Researcher: The target is the ATP synthase F1 complex delta/epsilon subunit N-terminal domain-containing protein from Bacteria candidate phyla.

Target sequence: MAEQPRFKVKVFSPYQTFYKGTALSLSAQNATGPFDVLFNHGNFFTLISPGIVRVDTGYDTVEIEVTRGIMRVADNNVTLFANV

Starting nanobody, numbered sequentially like the target: QVQLVESGGGLVQAGGSLRLSCTASGYTLSDFALAWYRQAPGKERELVAAIFGKTLKDYADSVKGRFTISRDNTKNTVSLQMDSLKPEDTAVYYCNAAEDDVNADPDLNFWGQGTQVTVSS

Computed backbone of the complex, before any changes:
Amino acid sequence: MAEQPRFKVKVFSPYQTFYKGTALSLSAQNATGPFDVLFNHGNFFTLISPGIVRVDTGYDTVEIEVTRGIMRVADNNVTLFANV
Amino acid sequence: QVQLVESGGGLVQAGGSLRLSCTASGYTLSDFALAWYRQAPGKERELVAAIFGKTLKDYADSVKGRFTISRDNTKNTVSLQMDSLKPEDTAVYYCNAAEDDVNADPDLNFWGQGTQVTVSS
């Protein structure tokens, strides 16, 4: 049985964790515009522009409003540190 | 035991300068997120300055051009140089450090105890 590959995601702030789990995809935005992260995304480190970050868990969509933040993508891990 | 210890706060006249330092013990400061926050009486804690990764710096609009964040890896320290201080800068200043280890339990997100900065007119 084939399964879509998953990667790990943590979205947190200095004050709380908004999401910690796995995902099929993540969508966000930076200064160049919207972007998506899938399994095996290359290494990536970016400021996040204001907007909604969407995490597709395969079961539902988790939406997190971010005013600004920093995201690192590496080794099928995504960490978003939001300063909201 | 992980500990972030702030120093350098105090009383200063408007227009003056202070340099805050935050030294970590039991923990090596990360290459992910290091920041200074402040909280004035009756207000929410707000971001003042941050270093993201090795070189990406970000500042609150109210402090741009006056404050400079820096780090010294050999001393395991992050600092905030505060110039042209105004009475509005009066607050408790907190050091914050976070890691990008998605597997960490508990999450690696540390706060200092805070240092008071008071700017008199």

Modeller: All structures and outcomes here come from computer predictions, and none has been confirmed by experiment.

Researcher: The first trial pairs Asp107Leu with Asn109Arg in the binder's CDR3. What happens?

Modeller: Predicted affinity decreases. Asp107 forms salt bridges with the target's Lys10 and Lys20 and a hydrogen bond to its Thr17, while Asn109 bonds to the backbone of target Pro14. The variant has no reliable pose, so its contacts are unknown. Removing an acid and adding a base near two lysines is a plausible cause, but the swaps cannot be separated.

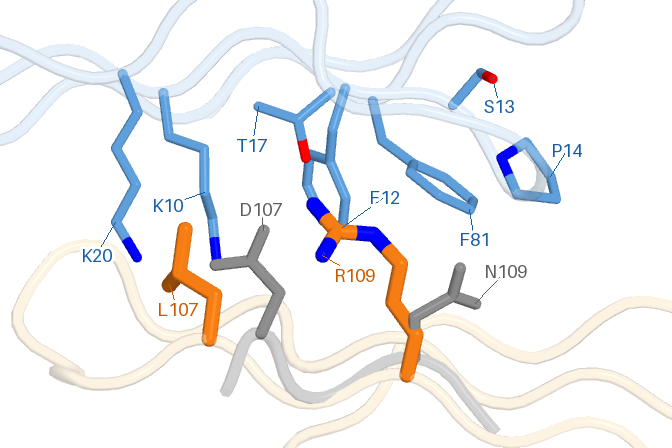
Asp107Leu and Asn109Arg overlaid on the parent's pose near target Lys10, Pro14 and Lys20, with old side chains gray, new ones orange and target residues blue. The close-ups each come from a single predicted structure, whose polar contacts are dashed; the discussion ignores those that don't recur across predictions.

Researcher: What about Ala33Val, in CDR1?

Modeller: It is predicted to bind better and becomes the parent sequence. Like alanine, valine rests against target Phe81, and its extra methyl groups probably fill that hydrophobic space more fully. The surroundings shift too: binder Phe32 leaves the target's Phe45 and Arg72, which are picked up by binder Leu56 and Phe52, respectively.

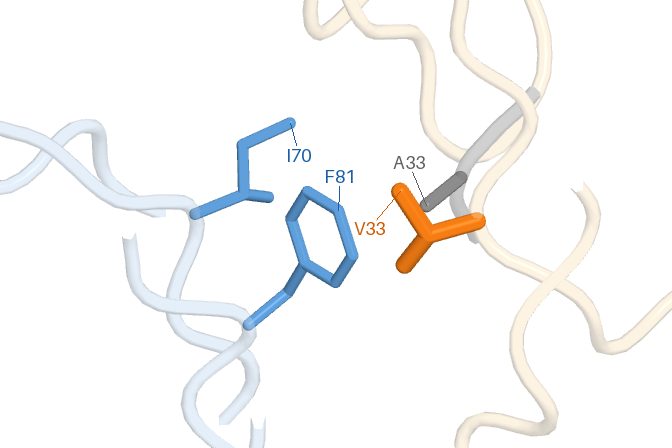
Ala33Val beside target Ile70 and Phe81.

Researcher: And Ala50His, in CDR2?

Modeller: That is a predicted loss. Alanine only grazes the target's Ile70 and Phe81, whereas histidine presses on both and on Gly69, and binder Asp58 loses its contact with Ile70. A larger, polar ring may sit poorly in this hydrophobic spot despite touching more of it.

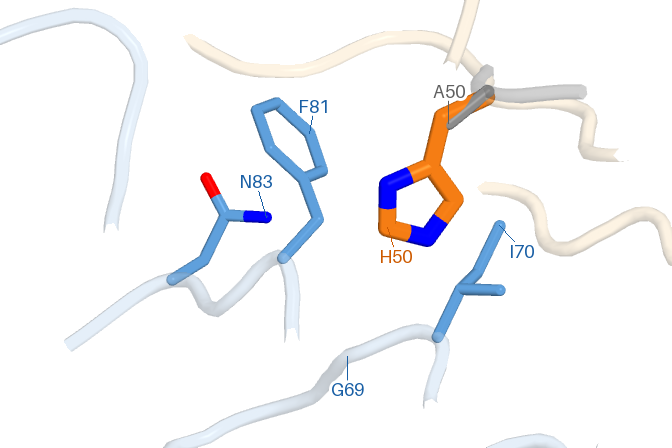
Ala50His with target Gly69, Ile70 and Phe81.

Researcher: How does Phe52Trp fare in the same loop?

Modeller: It is inferior by the score. Phenylalanine lies against the target's Phe45 and Arg72; tryptophan gives up Phe45 and spreads across Ile70, Arg72, Thr79 and Phe81. Binder Asp100 and Asp101 lose their hydrogen bonds to target Thr79 and Lys10, so the bigger ring may be disturbing CDR3.

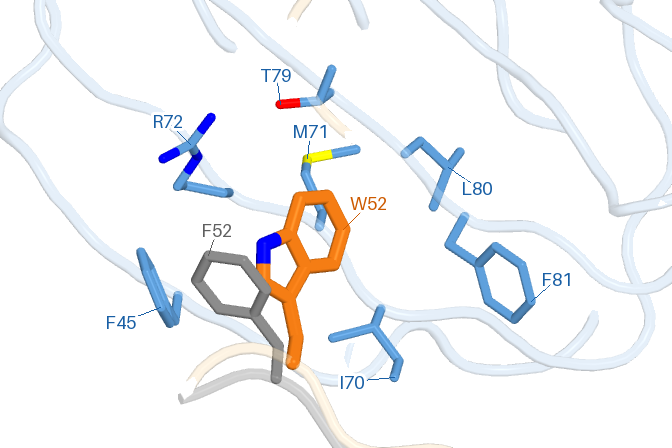
Phe52Trp among target Phe45, Ile70, Arg72, Thr79 and Phe81.

Researcher: Suppose Leu56Phe in CDR2 comes with Val102Ser in CDR3.

Modeller: Predicted affinity decreases sharply. Phe56 keeps leucine's contacts with the target's Phe45, Leu47 and Ile70 and adds Thr46. Ser102 trades valine's packing on target Lys8, Val9, Lys10 and Asn77 for a hydrogen bond to Asn77, and the backbone bond from binder Asp101 to Lys10 disappears. I suspect the lost packing, though this trial cannot isolate it.

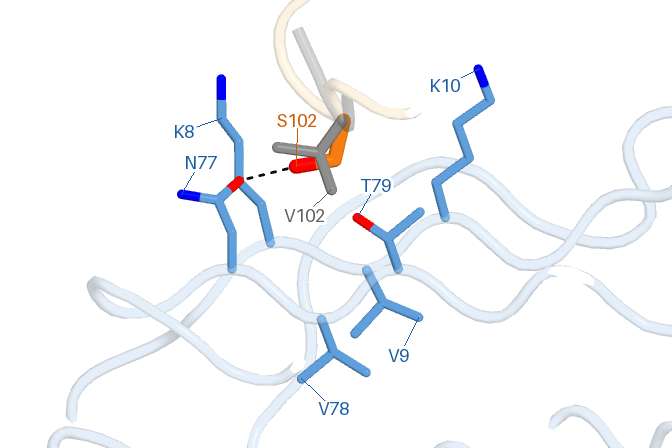
Val102Ser facing target Lys8, Val9, Lys10 and Asn77.

Researcher: What does Phe52Met do?

Modeller: It gives a predicted gain and is carried forward. Methionine keeps phenylalanine's contact with target Arg72 and meets Ile70 in place of Phe45, while binder Ala50 settles against target Phe81. A slim, flexible hydrophobic chain seems to fit here more easily than either aromatic ring.

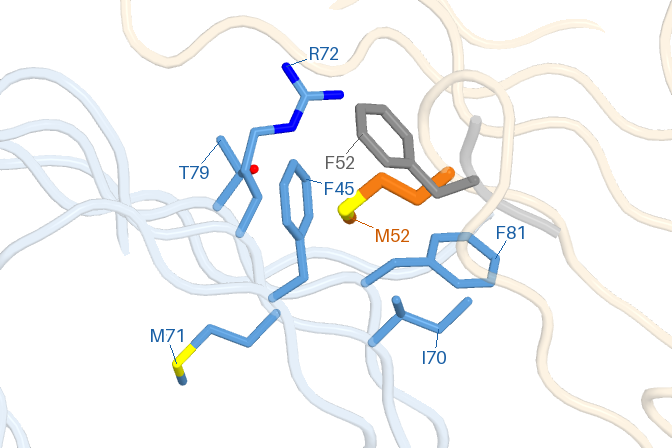
Phe52Met near target Phe45, Ile70 and Arg72.

Researcher: Back in CDR1, what comes of Val33Phe?

Modeller: The variant is predicted to bind far worse. In the parent sequence, valine now touches the target's Phe12 as well as Phe81. Phenylalanine also reaches Ile70 and Thr79, but binder Ala50 comes away from Phe81, and binder Asp107 stops packing on target Lys20. The ring probably overfills the space.

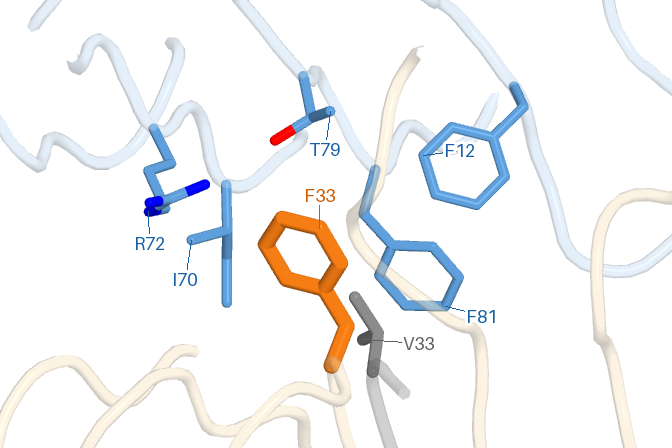
Val33Phe with target Phe12, Ile70, Thr79 and Phe81.

Researcher: And Lys57Arg, in CDR2?

Modeller: Predicted affinity is essentially unchanged, so Lys57 stays. Either side chain merely brushes target Leu47, and the charge is the same, so little effect is expected at this peripheral position.

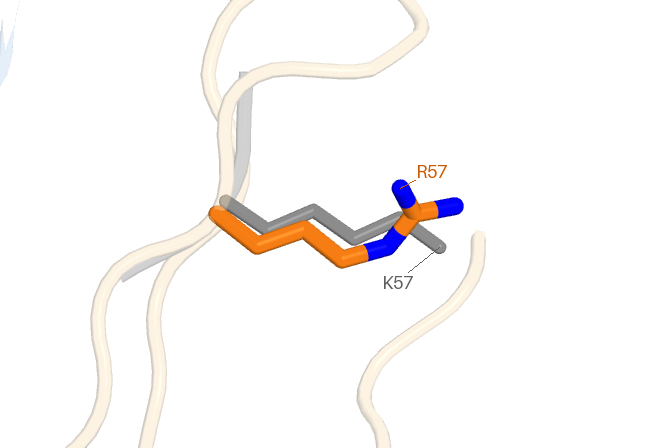
Lys57Arg, with no target residue near enough to draw.

Researcher: How about Ile51Val in CDR2 together with Asp107Arg?

Modeller: The pair brings a large predicted loss. Binder position 51 hardly reaches target Ile70 with either residue. Arg107, however, has no stable target contact, where aspartate held Lys10, Lys20 and Thr17. Reversing the charge beside two lysines is the likelier cause, although Val51 could affect the binder's own packing.

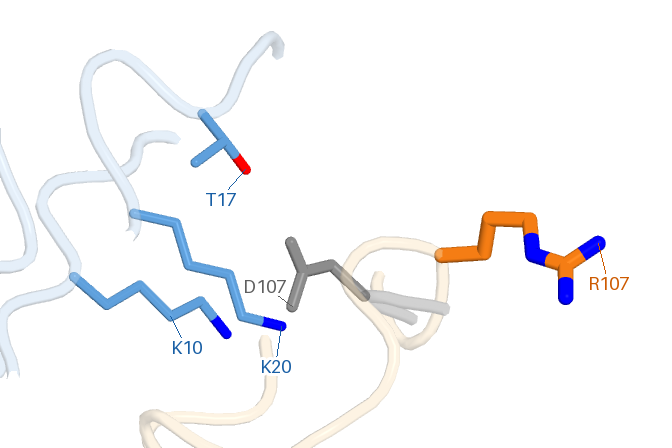
Asp107Arg opposite target Lys10, Thr17 and Lys20.

Researcher: What follows from Val33Trp with Asp105Trp, the latter in CDR3?

Modeller: That variant is far inferior by the score. Binder position 105 stays at the fringe of target Lys20. Trp33 extends beyond valine's partners, Phe12 and Phe81, to the target's Ile70, Met71, Arg72 and Thr79. Binder Met52 loses Ile70 and Arg72, and binder Ala98 loses Phe81, which suggests that the tryptophan displaces its neighbours.

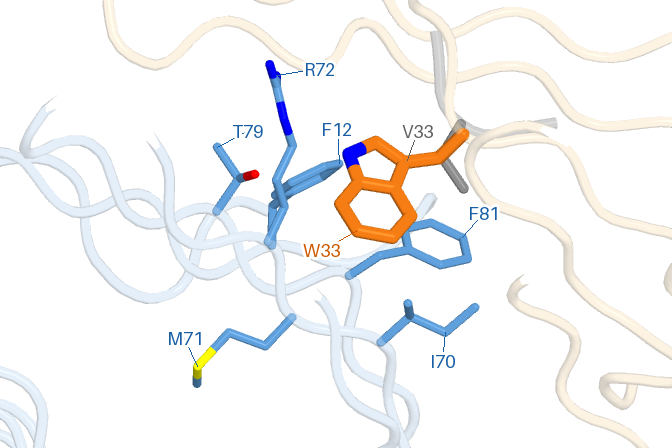
Val33Trp among target Phe12, Ile70, Arg72 and Phe81.

Researcher: And Leu56Phe paired with Asp105Pro?

Modeller: The score holds about level, and neither swap is kept. Phe56 covers the same target residues as leucine now does, Phe45, Thr46, Leu47 and Ile70, while Pro105 remains marginal to target Lys20. Phenylalanine being tolerated here points toward Val102Ser as the source of the earlier loss, though the parent sequence has since changed.

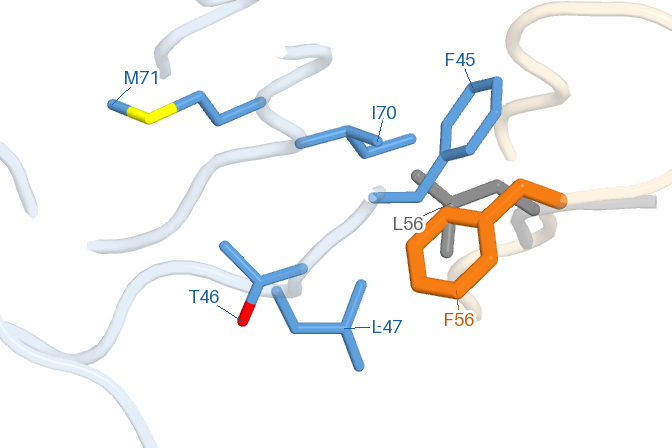
Leu56Phe over target Phe45, Thr46, Leu47 and Ile70.

Researcher: What does Asn109Asp do alone?

Modeller: Predicted affinity decreases. Aspartate still lies against target Pro14 but loses asparagine's hydrogen bond to its backbone. Proline's backbone offers only a carbonyl acceptor, and a carboxylate has no hydrogen to donate, which probably explains the result.

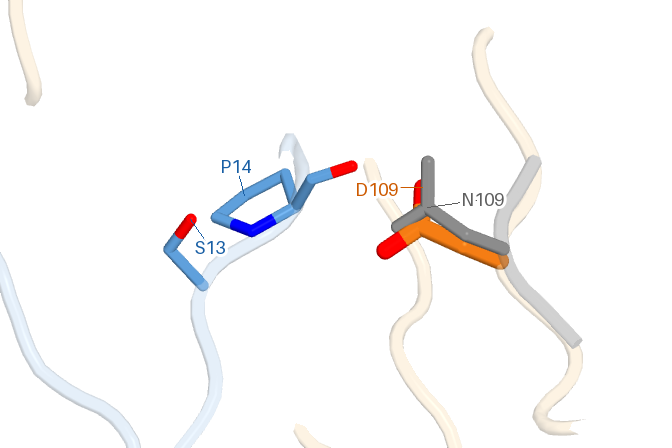
Asn109Asp beside target Ser13 and Pro14.

Researcher: And Asn109His?

Modeller: It is about equal by the score, so asparagine remains. Histidine can donate, and it keeps the bond to target Pro14, adds one to the Ser13 backbone, and touches Phe12 and Gln16. Binder Asp100 meanwhile loses its hydrogen bond to target Thr79, perhaps cancelling the benefit.

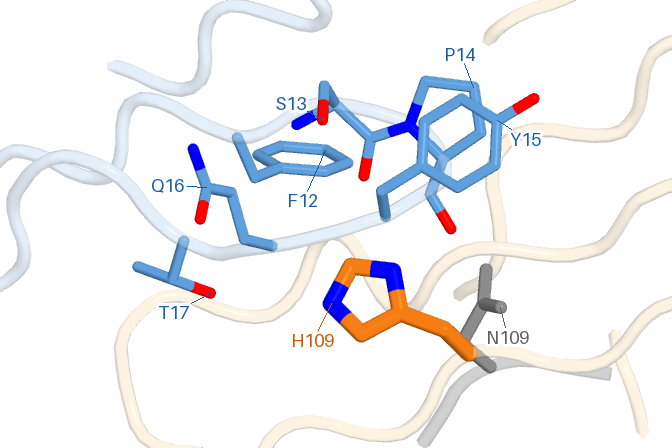
Asn109His along the target from Phe12 to Thr17.

Researcher: What if Val33Trp is combined with Asn109Ser?

Modeller: The predicted loss is large. Serine preserves asparagine's packing and hydrogen bond at target Pro14. Trp33 reaches past valine's contacts to the target's Ile70 and Arg72, and binder Met52 again loses Ile70. Every variant with an aromatic residue at 33 has fallen steeply, so tryptophan is the main suspect.

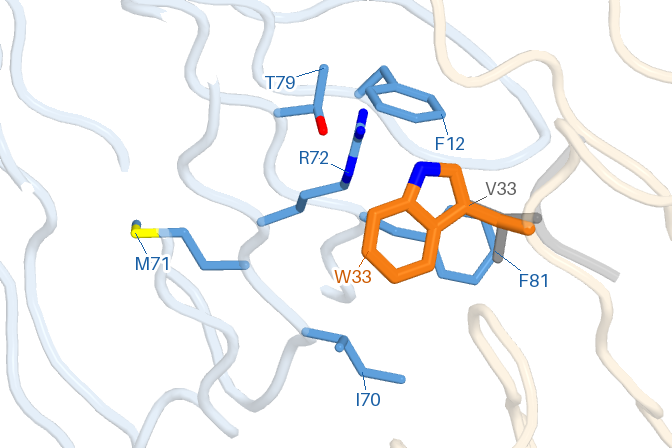
Val33Trp with target Phe12, Ile70, Arg72 and Phe81.

Researcher: How does Val33Leu compare with the parent sequence?

Modeller: It is predicted to bind worse, though by less than the aromatics. Leucine retains target Phe81 but loses Phe12. Binder Ala98 also leaves Phe81, and binder Asp107 drops its bond to target Thr17. Valine's compact, branched shape appears to match this space more closely.

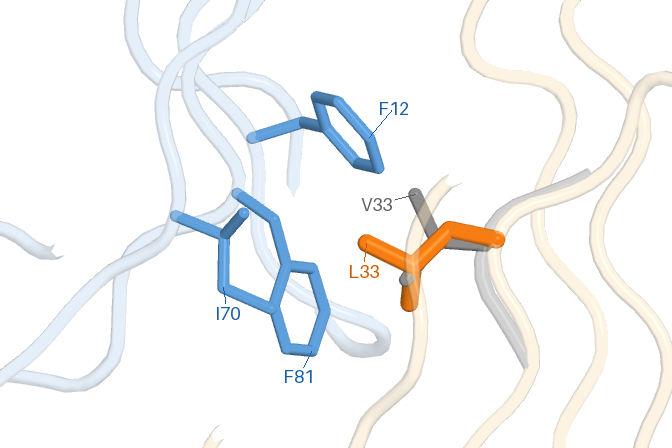
Val33Leu near target Phe12, Ile70 and Phe81.

Researcher: Take Asp100Glu with Val102Ile, both in CDR3.

Modeller: Predicted affinity barely moves, and the parent sequence stands. Glutamate keeps the salt bridge to target Arg72 and still touches Thr79, though without aspartate's hydrogen bond. Isoleucine meets the same stretch of target as valine. Preserving charge at one position and hydrophobic character at the other seems sufficient.

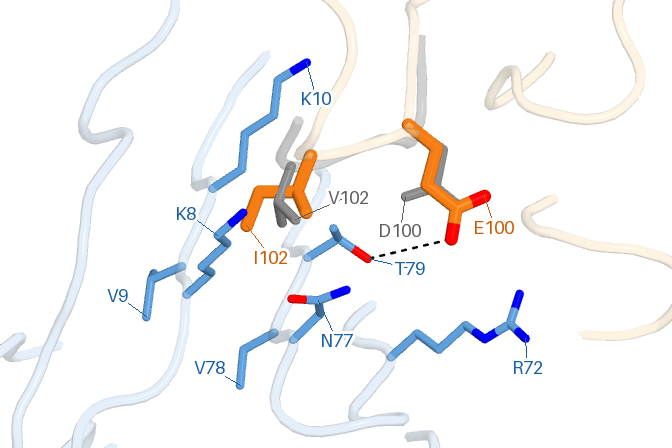
Asp100Glu and Val102Ile facing target Lys8, Lys10, Arg72, Asn77 and Thr79.

Researcher: What about Leu56Phe with Asn109Ser?

Modeller: This pair is superior by the score and becomes the parent sequence. Phe56 occupies leucine's patch on the target's Phe45, Thr46, Leu47 and Ile70, and Ser109 keeps the bond to target Pro14. Binder Tyr37 gains contact with target Phe81, but it also did so in the level trial with Asp105Pro. The contacts therefore leave the gain unexplained, and neither swap can take the credit alone.

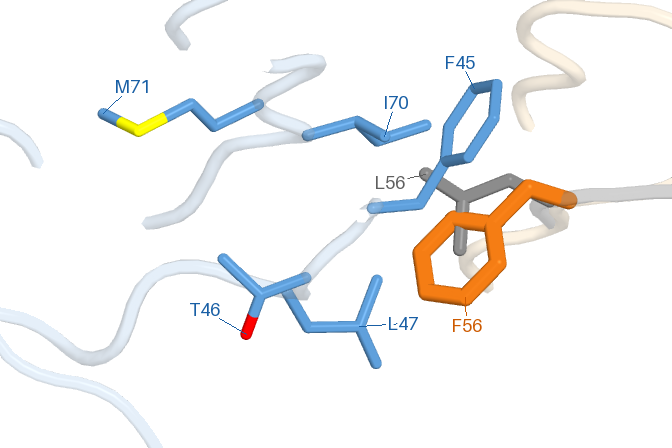
Leu56Phe against target Phe45, Thr46, Leu47 and Ile70.

Researcher: And Phe56Leu with Val102Asn?

Modeller: Predicted affinity decreases, so both are dropped. Leucine keeps phenylalanine's target partners. Asn102 still touches the target's Lys8 and Val9 and bonds to the Val78 backbone, but loses valine's contacts with Lys10 and Asn77. Binder Asp101 loses its bond to Lys10, as it did with Ser102. A polar residue at 102 may loosen the loop, though the reversal at 56 could contribute.

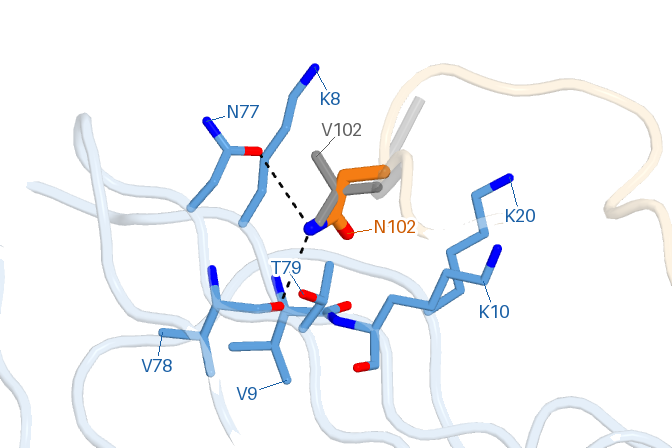
Val102Asn near target Lys8, Val9, Lys10, Asn77 and Val78.

Researcher: Which design comes out best overall?

Modeller: The one carrying Ala33Val, Phe52Met, Leu56Phe and Asn109Ser. It is predicted to bind far better than the starting nanobody, and its interface is modelled with confidence.

Final sequence: QVQLVESGGGLVQAGGSLRLSCTASGYTLSDFVLAWYRQAPGKERELVAAIMGKTFKDYADSVKGRFTISRDNTKNTVSLQMDSLKPEDTAVYYCNAAEDDVNADPDLSFWGQGTQVTVSS

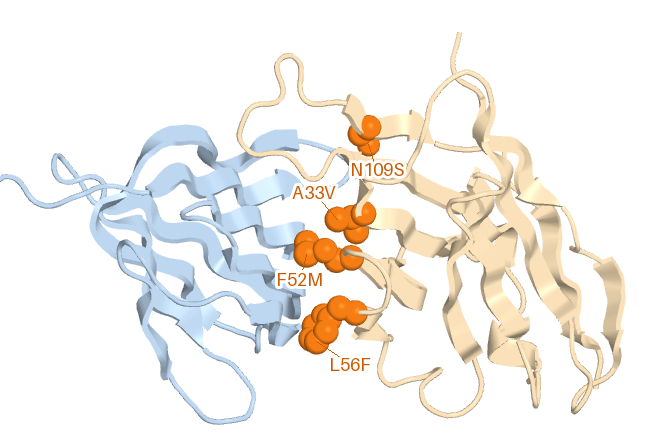
The whole final complex, with the target pale blue, the binder pale orange and the side chains that differ from the start as orange spheres.

Researcher: So what does this target want from a binder?

Modeller: The predictions favor hydrophobic side chains of the right size across the target's Phe12, Phe45, Leu47, Ile70 and Phe81. On the binder, that means compact valine at 33, small alanine at 50, flexible methionine at 52, and phenylalanine at 56 in company with Ser109. Position 102 suits valine or isoleucine, lying along the target strand from Lys8 to Lys10.

Around that core, they favor acids facing the target's basic residues: Asp107 toward Lys10 and Lys20, and aspartate or glutamate at 100 toward Arg72. Binder Asp58 also pairs with target Arg68, though no trial varies it. Position 109 does best with a neutral hydrogen-bond donor for the backbone of target Pro14.

They disfavor anything larger than valine at 33, histidine at 50, tryptophan at 52 and aspartate at 109. On the less direct evidence of paired swaps, they also disfavor polar residues at 102 and giving up the acid at 107. Reaching more target residues tends to bring no predicted gain when it costs neighbouring side chains their own contacts.